We started from a nanobody modelled against an anti-sigma factor antagonist from an Armatimonadota bacterium.

The starting design was: QVQLQESGGGLVQAGGSLRLSCAASGSIDDDATLGWYRQAPGKEREFVAAIVSERLKSYADSVKGRFTISRDNAKNTVYLQMNSLKPEDTAVYYCAVEYFTPILEIYWGQGTQVTVSS

Its target was: MNFSVETYRLENGMPVVKLGGEVDVYTTPKMKEQLASLIESGSQRIAVDLSEVNYFDSTALGALIGALRRVKEQEGSILVIGAQPRVRRVFEVTGLDGVFEMYESADQVSKL

This is the structural model for those sequences.
Amino acid sequence: MNFSVETYRLENGMPVVKLGGEVDVYTTPKMKEQLASLIESGSQRIAVDLSEVNYFDSTALGALIGALRRVKEQEGSILVIGAQPRVRRVFEVTGLDGVFEMYESADQVSKL
Amino acid sequence: QVQLQESGGGLVQAGGSLRLSCAASGSIDDDATLGWYRQAPGKEREFVAAIVSERLKSYADSVKGRFTISRDNAKNTVYLQMNSLKPEDTAVYYCAVEYFTPILEIYWGQGTQVTVSS
């Protein structure tokens, strides 16, 4: 229920922005701030962990697309972790699940 | 208000090619997501392709390797190059503009018919 954001690094060095609760028009700016900070500091591959997110709307998707555009200029990517079916549907309706690297767990991403 | 007009549809033999165009009357942000969808008789409208940028595109599995989406921002136009057409590609093709506002807004064109004969 409560929105949360935590940024940490996996053992392979990849930064992870882990979100919890609802990502919508009111909370998306906090997600954008973390992504922008990582991009501006030179991160090219950034994981976004949605495993504890129960609501993710088009404002949130738009912010992820914006971040994806920015990292792609540096041949980077945004990896999406643990999107539950309801959240995954938001990507699928627009066909945008095809532009992100989608994983089920952080363990999968740490092996990259 | 954005209005979208598709063109380039028609009748083509299987194995042939067509190029669809979608011109917008009005301003479309350079970072808007554009797409193509299609609807065969008696079926629901289905996703075909989307373009976020020239380096970020997505395709339905049924068209990968055969269809290419592109855009020309100076002409305010999105294209769908369709190669190796099959009878199952027969449908009305719609272009779409997606805006990621607090509510997802999708603006549709009127559609252009593509018929692929065997």
């Amino acid at each position: 229920m409560n929105f949360s954001v935590e940024t940490y690094r996996l053992e392979n060095g990849m930064p992870v922005v882990k979100l919890g609760g609802e990502v919508d028009v009111y909370t998306t700016p906090k997600m954008k701030e973390q992504l922008a900070s990582l991009i501006e500091s030179g991160s090219q591959r950034i994981a976004v962990d949605l495993s504890e997110v129960n609501y993710f709307d088009s404002t949130a998707l738009g912010a992820l697309i914006g971040a994806l555009r920015r990292v792609k200029e540096q041949e980077g990517s945004i990896l999406v972790i643990g999107a539950q079916p309801r959240v995954r549907r938001v990507f699928e309706v627009t066909g945008l699940d095809g532009v992100f690297e989608m994983y089920e767990s952080a363990d999968q991403v740490s092996k990259l | 208000q954005v209005q979208l007009q598709e063109s380039g549809g028609g009748l083509v033999q299987a194995g042939g090619s067509l190029r669809l165009s979608c011109a917008a009357s009005g301003s479309i942000d350079d970072d808007a997501t554009l797409g193509w969808y299609r609807q065969a008789p008696g079926k629901e409208r289905e996703f075909v392709a989307a373009i976020v940028s020239e380096r970020l595109k997505s395709y339905a599995d049924s068209v990968k390797g055969r269809f290419t989406i592109s855009r020309d921002n100076a002409k305010n136009t999105v294209y769908l190059q369709m190669n190796s057409l099959k009878p199952e590609d027969t449908a009305v093709y719609y272009c779409a503009v997606e805006y990621f506002t607090p509510i997802l807004e999708i603006y549709w064109g009127q559609g252009t018919q593509v018929t692929v004969s065997s």

All structures and changes in binding came from computation, not experiment. Positions were numbered sequentially along each chain, without an antibody scheme, and every mutation was in the nanobody.

The nanobody sat on a mostly helical face. In CDR3, F100 lay against the target's S58, L61, G62 and L96, while the backbones of T101 and L104 hydrogen-bonded to target S58. In CDR2, V52 and L56 together covered the target's I65, L68, R69 and K72. The framework's F47 rested on target T94 and G95, and in CDR1, D31 made a backbone hydrogen bond to target R69.

## Step 1: Positions 31, 33, 58 and 101

Changing D to S at position 31, T to Q at 33, S to N at 58 and T to N at 101 gave a far poorer predicted binder. Originally, the nanobody's S58 had hydrogen-bonded to the backbone of target G95. The variant could not be placed reliably, so its contacts offered no explanation, and the starting design stayed.

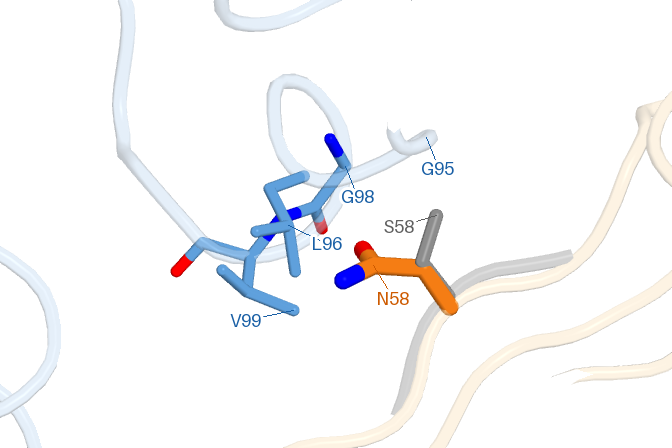
S (gray) to N (orange) at position 58, overlaid on the earlier pose, with target G95, L96, G98 and V99 in blue. Dashes in these pictures mark polar contacts in a single prediction; the text follows the consensus of the predictions, so the two can differ.

## Step 2: Position 31

With D to E at position 31, predicted binding was about the same. The backbone hydrogen bond to target R69 gave way to a glancing contact, suggesting that this bond contributed little. D31 was retained.

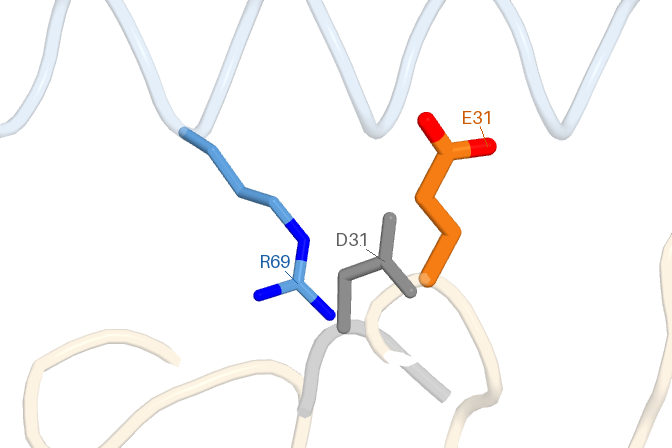
D to E at position 31, beside target R69.

## Step 3: Position 56

L to I at position 56 outperformed the starting design in silico. Isoleucine kept the contacts with target L68, R69 and K72 and added V99. It branches closer to the backbone than leucine, which probably suited this nonpolar patch. This became the best design so far.

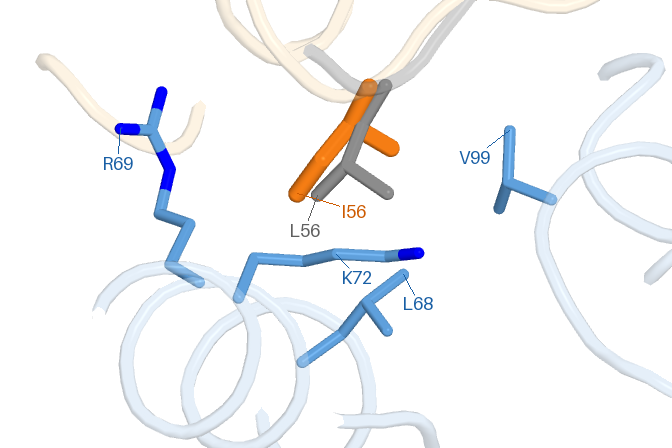
L to I at position 56, among target L68, R69, K72 and V99.

## Step 4: Position 52

V to I at position 52 performed about as well in silico as the best design so far, and was not kept. The larger side chain added target L96 to its contacts, and the nanobody's F100 reached target I65. But framework Y37 lost a hydrogen bond to the backbone of target V93, perhaps offsetting those gains.

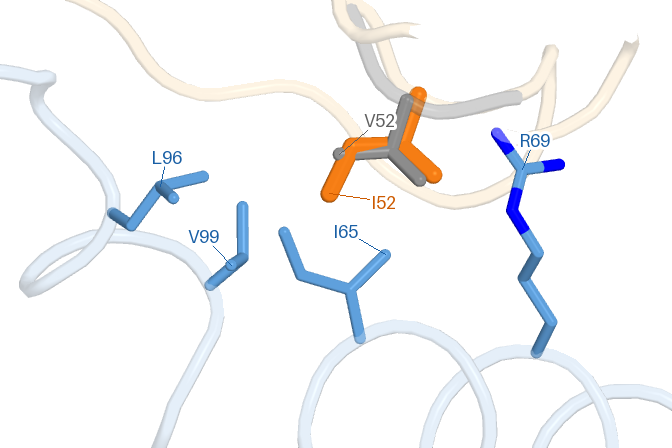
V to I at position 52, with target I65, R69, L96 and V99.

## Step 5: Position 55

R to L at position 55 also left predicted binding essentially unchanged. Arginine had hydrogen-bonded to the backbone of target K72, which leucine only brushed. That bond appeared dispensable, though R55 stayed.

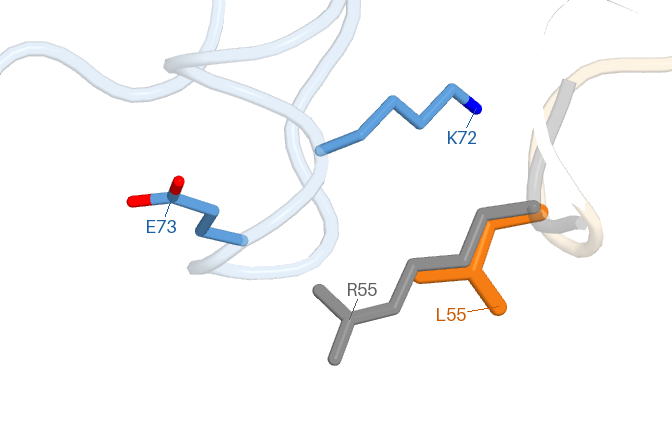
R to L at position 55, near target K72 and E73.

## Step 6: Position 103

I to Y at position 103 made no clear difference in silico and was set aside. Both residues merely grazed target S58, so the aromatic ring apparently found nothing new to lie against.

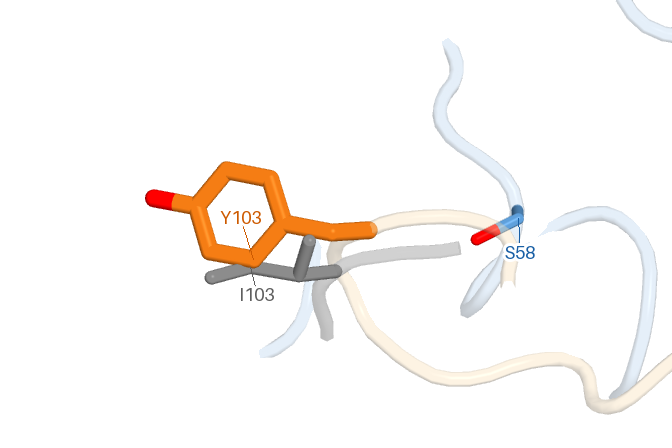
I to Y at position 103, near target S58.

## Step 7: Positions 52, 57, 100 and 104

Together, V to D at position 52, K to W at 57, F to N at 100 and L to S at 104 badly underperformed in silico. Three hydrophobic residues that had rested on the target became polar, a plausible cause, but there was no dependable pose to check. The set was dropped.

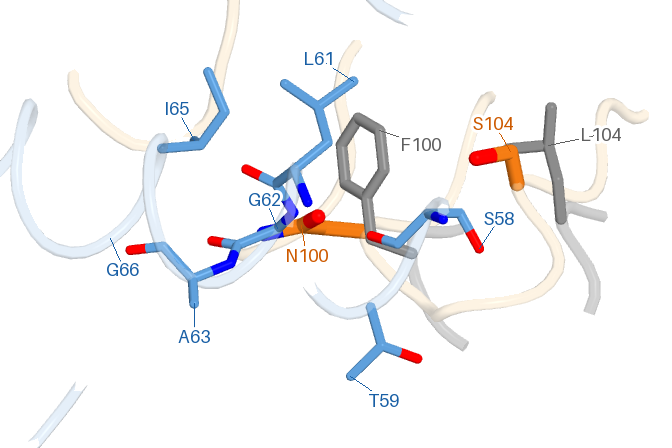
F to N at position 100 and L to S at 104, overlaid on the earlier pose, with target residues including S58, L61, G62 and I65.

## Step 8: Position 100

On its own, F to G at position 100 made a much poorer predicted binder. The ring had covered target S58, L61, G62 and L96, whereas glycine scarcely reached S58. The nanobody's V52 and P102 also lost their packing against target I65 and V25, respectively. F100 seemed to anchor the surrounding interface, and it stayed.

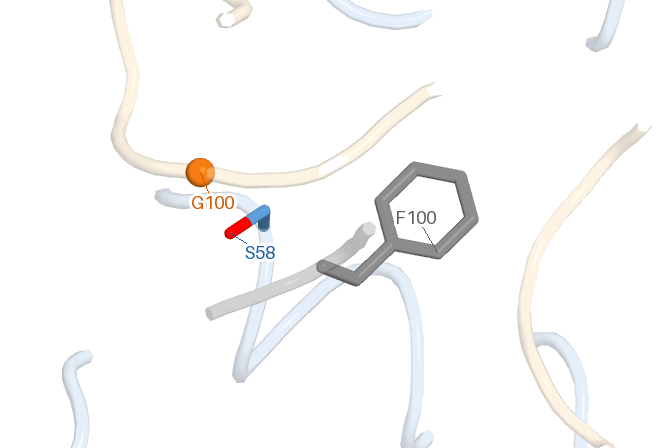
F to G at position 100 near target S58, with the old binder overlaid on the new pose.

## Step 9: Position 33

T to V at position 33 produced a better predicted binder and was carried forward. Threonine had lightly touched target L96, and valine lightly touched both I65 and L96. The two are similar in shape, so the benefit may have come from replacing a hydroxyl with a methyl beside hydrophobic residues.

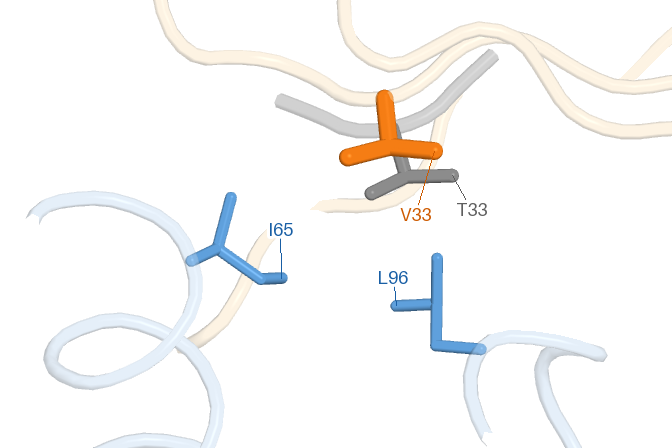
T to V at position 33, beside target I65 and L96.

## Step 10: Positions 53, 56, 101 and 104

Next came S to T at position 53, I to L at 56, T to P at 101 and L to A at 104, which underperformed heavily in silico and were discarded. Position 56 lost its packing on target R69 and V99, and positions 101 and 104 lost their backbone hydrogen bonds to target S58. Proline has no amide hydrogen to donate, though its share of the damage was not isolated.

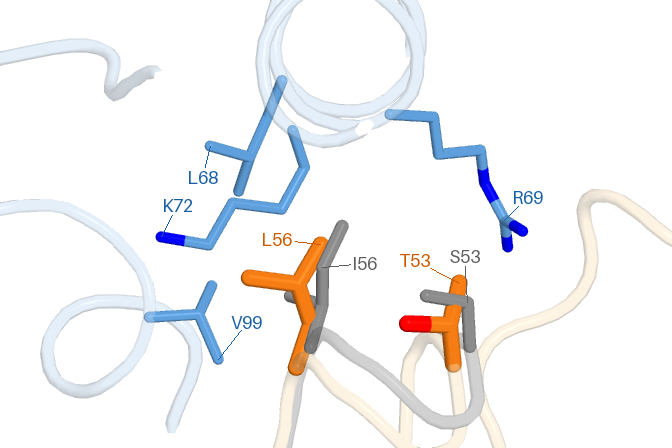
I to L at position 56 and S to T at 53, with target L68, R69, K72 and V99.

## Step 11: Position 30

D to L at position 30 was a poorer predicted binder and was not kept. Both residues only skimmed target R69, so the contacts did not explain it. A negative charge near that arginine may have helped at a distance.

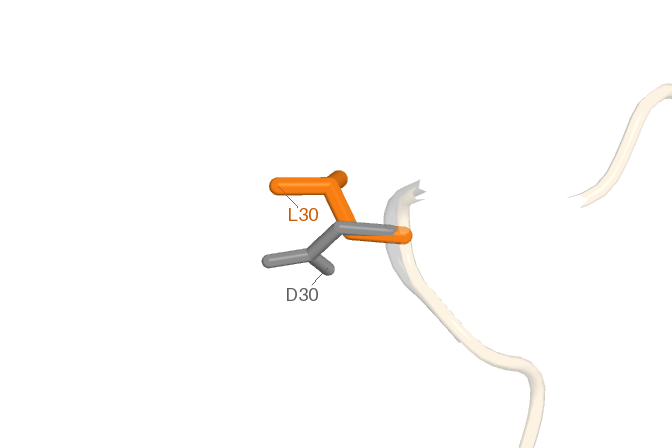
D to L at position 30, with no target residue close enough to draw.

## Step 12: Positions 30, 52, 98 and 101

The combination of D to E at position 30, V to I at 52, E to L at 98 and T to G at 101 outperformed the best design so far in silico and replaced it.

E30 remained at the fringe of target R69, while I52 added packing against target I65 and L96. L98 put a nonpolar side chain on target T94, which the nanobody's F100 now reached too. G101 kept the backbone hydrogen bond to target S58 and also bonded to T59, perhaps because glycine let the loop settle closer. No single mutation could take the credit, and isoleucine at 52 had been neutral when tried alone.

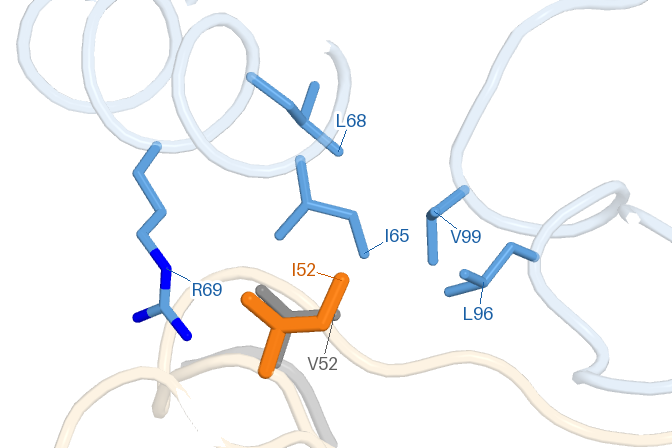
V to I at position 52, with target I65, L68, R69, L96 and V99.

## Step 13: Positions 57, 100, 101 and 102

With K to M at position 57, F to K at 100, G to F at 101 and P to T at 102, the nanobody became a far poorer predicted binder. Positions 100 and 101 lost all steady contact with the target. Gains elsewhere, including salt bridges from E30 and D31 to target R69, did not compensate, and the set was rejected.

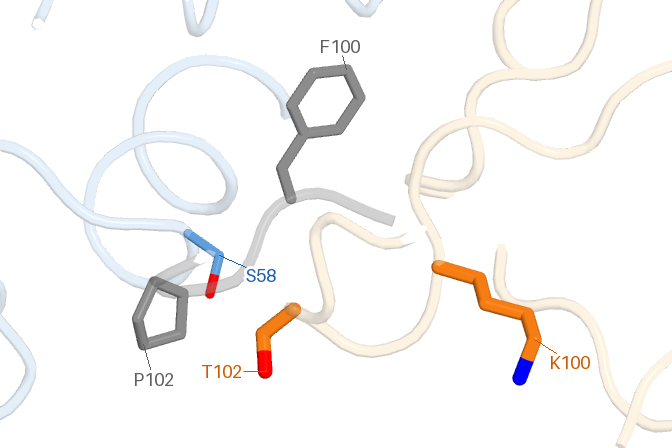
F to K at position 100 and P to T at 102 near target S58, with the old binder overlaid on the new pose.

## Step 14: Position 103

I to V at position 103 came out about level in silico, and I103 stayed. Like isoleucine and tyrosine before it, valine hardly touched target S58, so size seemed to matter little here.

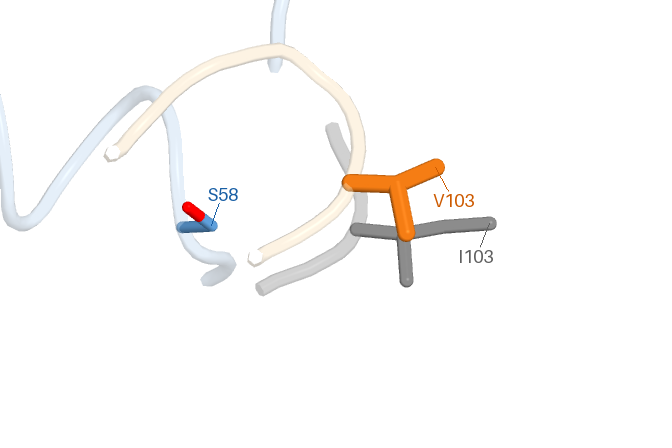
I to V at position 103, near target S58.

## Step 15: Position 100

F to G at position 100, now in the updated design, again underperformed severely in silico. The ring's contacts vanished, along with the hydrogen bonds from G101 to target S58 and T59. The nanobody's Y99 came to lie on target G62 and I65 but was apparently no substitute. F100 remained.

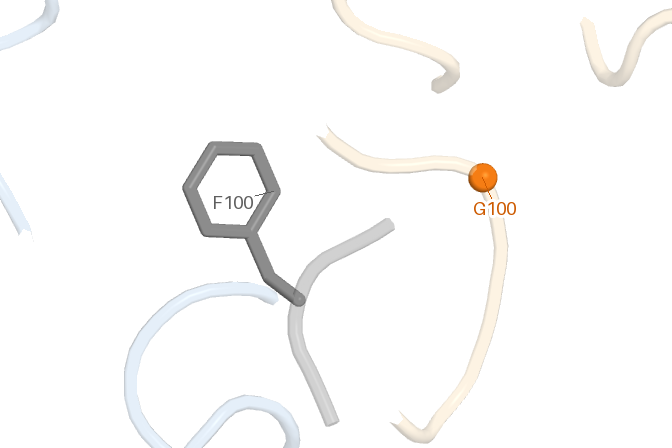
F to G at position 100, with the old binder overlaid on the new pose.

## Step 16: Position 100

F to H at position 100 gave a much poorer predicted binder and was dropped. Histidine held no lasting target contact, and the nanobody's F47 lost its packing on target T94. An aromatic ring alone seemed insufficient, probably because histidine was too polar or too small for this surface.

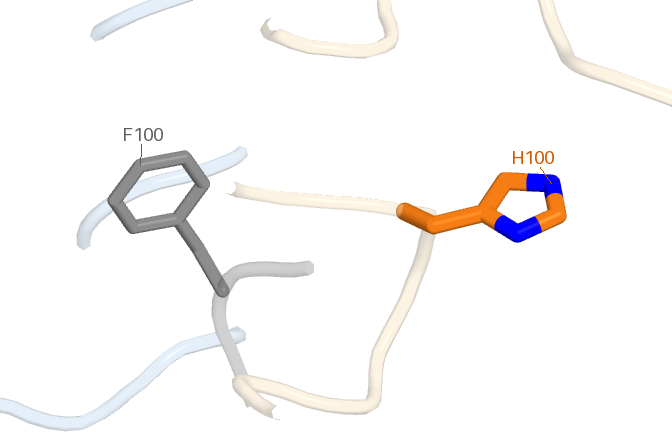
F to H at position 100, with the old binder overlaid on the new pose.

## Step 17: Positions 30, 52, 57 and 100

E to Q at position 30, I to Q at 52, K to I at 57 and F to Q at 100 underperformed by a wide margin in silico. Q100 made no stable contact, and Q52 lost both the packing on target L96 and the backbone bond to R69. Losing phenylalanine was a likely contributor, given the single mutations there. Nothing was carried forward.

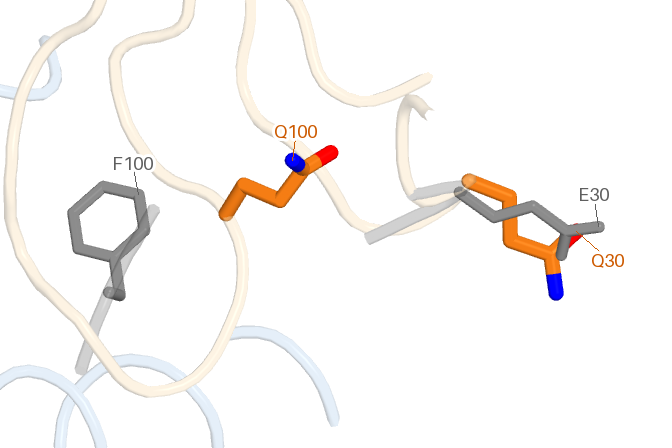
F to Q at position 100 and E to Q at 30, with the old binder overlaid on the new pose.

## Step 18: Positions 31, 32, 52 and 100

Combining D to V at position 31, A to D at 32, I to L at 52 and F to H at 100 yielded a poorer predicted binder, also discarded. H100 again failed to settle on the target, and L52 did not pack against target L96. The setback was smaller than with histidine alone, possibly helped by a new salt bridge from E30 to target R69.

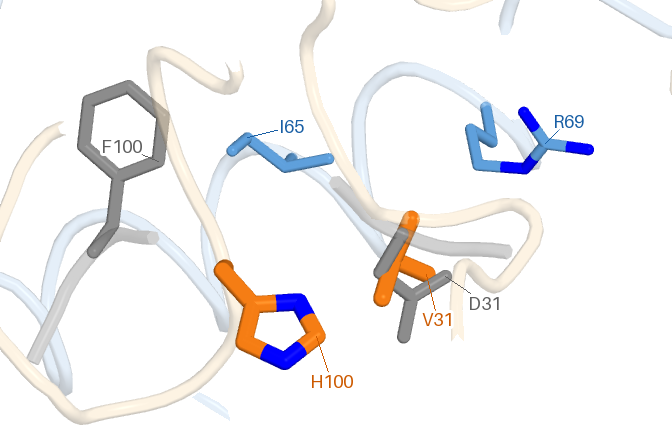
F to H at position 100 and D to V at 31, with target I65 and R69 and the old binder overlaid on the new pose.

## Step 19: Position 31

D to N at position 31 was neither a better nor a poorer predicted binder, so D31 stayed. Asparagine traded the backbone hydrogen bond to target R69 for faint contact with I65 and R69. Neither that bond nor the charge here appeared essential.

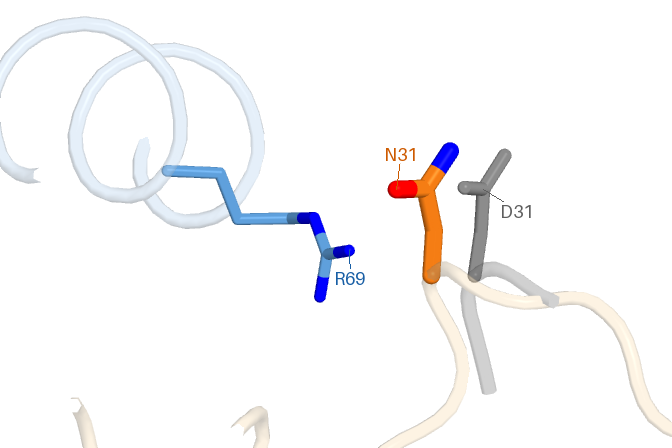
D to N at position 31, beside target R69.

## What the predictions favored

The best design overall came from step 12 and was a far better predicted binder than the start. It carried E30, V33, I52, I56, L98 and G101.

Its sequence was: QVQLQESGGGLVQAGGSLRLSCAASGSIDEDAVLGWYRQAPGKEREFVAAIISERIKSYADSVKGRFTISRDNAKNTVYLQMNSLKPEDTAVYYCAVLYFGPILEIYWGQGTQVTVSS

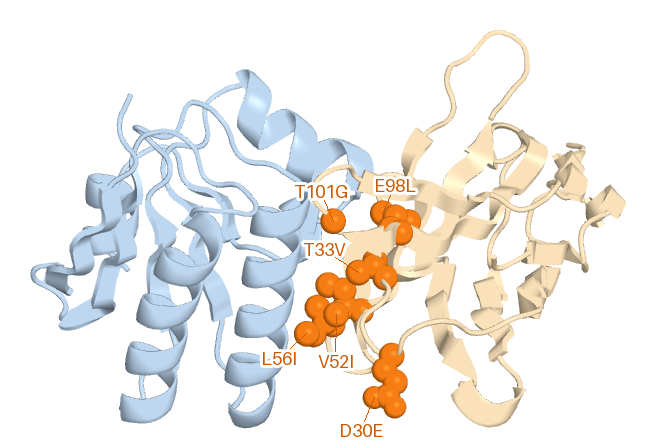
The final complex, with the target pale blue, the nanobody pale orange and side chains that differ from the start as orange spheres.

Above all, the predictions favored phenylalanine at position 100, spread across the target's S58, L61, G62, I65, T94 and L96. They also favored branched hydrophobic side chains: isoleucine at 56, reaching target V99, and valine at 33, near target I65 and L96. E30, I52, L98 and G101 were supported only as a group, which offered more nonpolar packing and a CDR3 backbone bonded to target S58 and T59. The nanobody's Y37, F47 and S58 held the stretch from target V93 to G98.

Nanobody positions 31, 55 and 103 tolerated the single mutations tried. The predictions argued against swapping the acidic residue at 30 for leucine, against combinations that disrupted the CDR3 backbone bonds, and most strongly against a tiny, polar or charged residue at 100, a loss that new salt bridges to target R69 never made up for.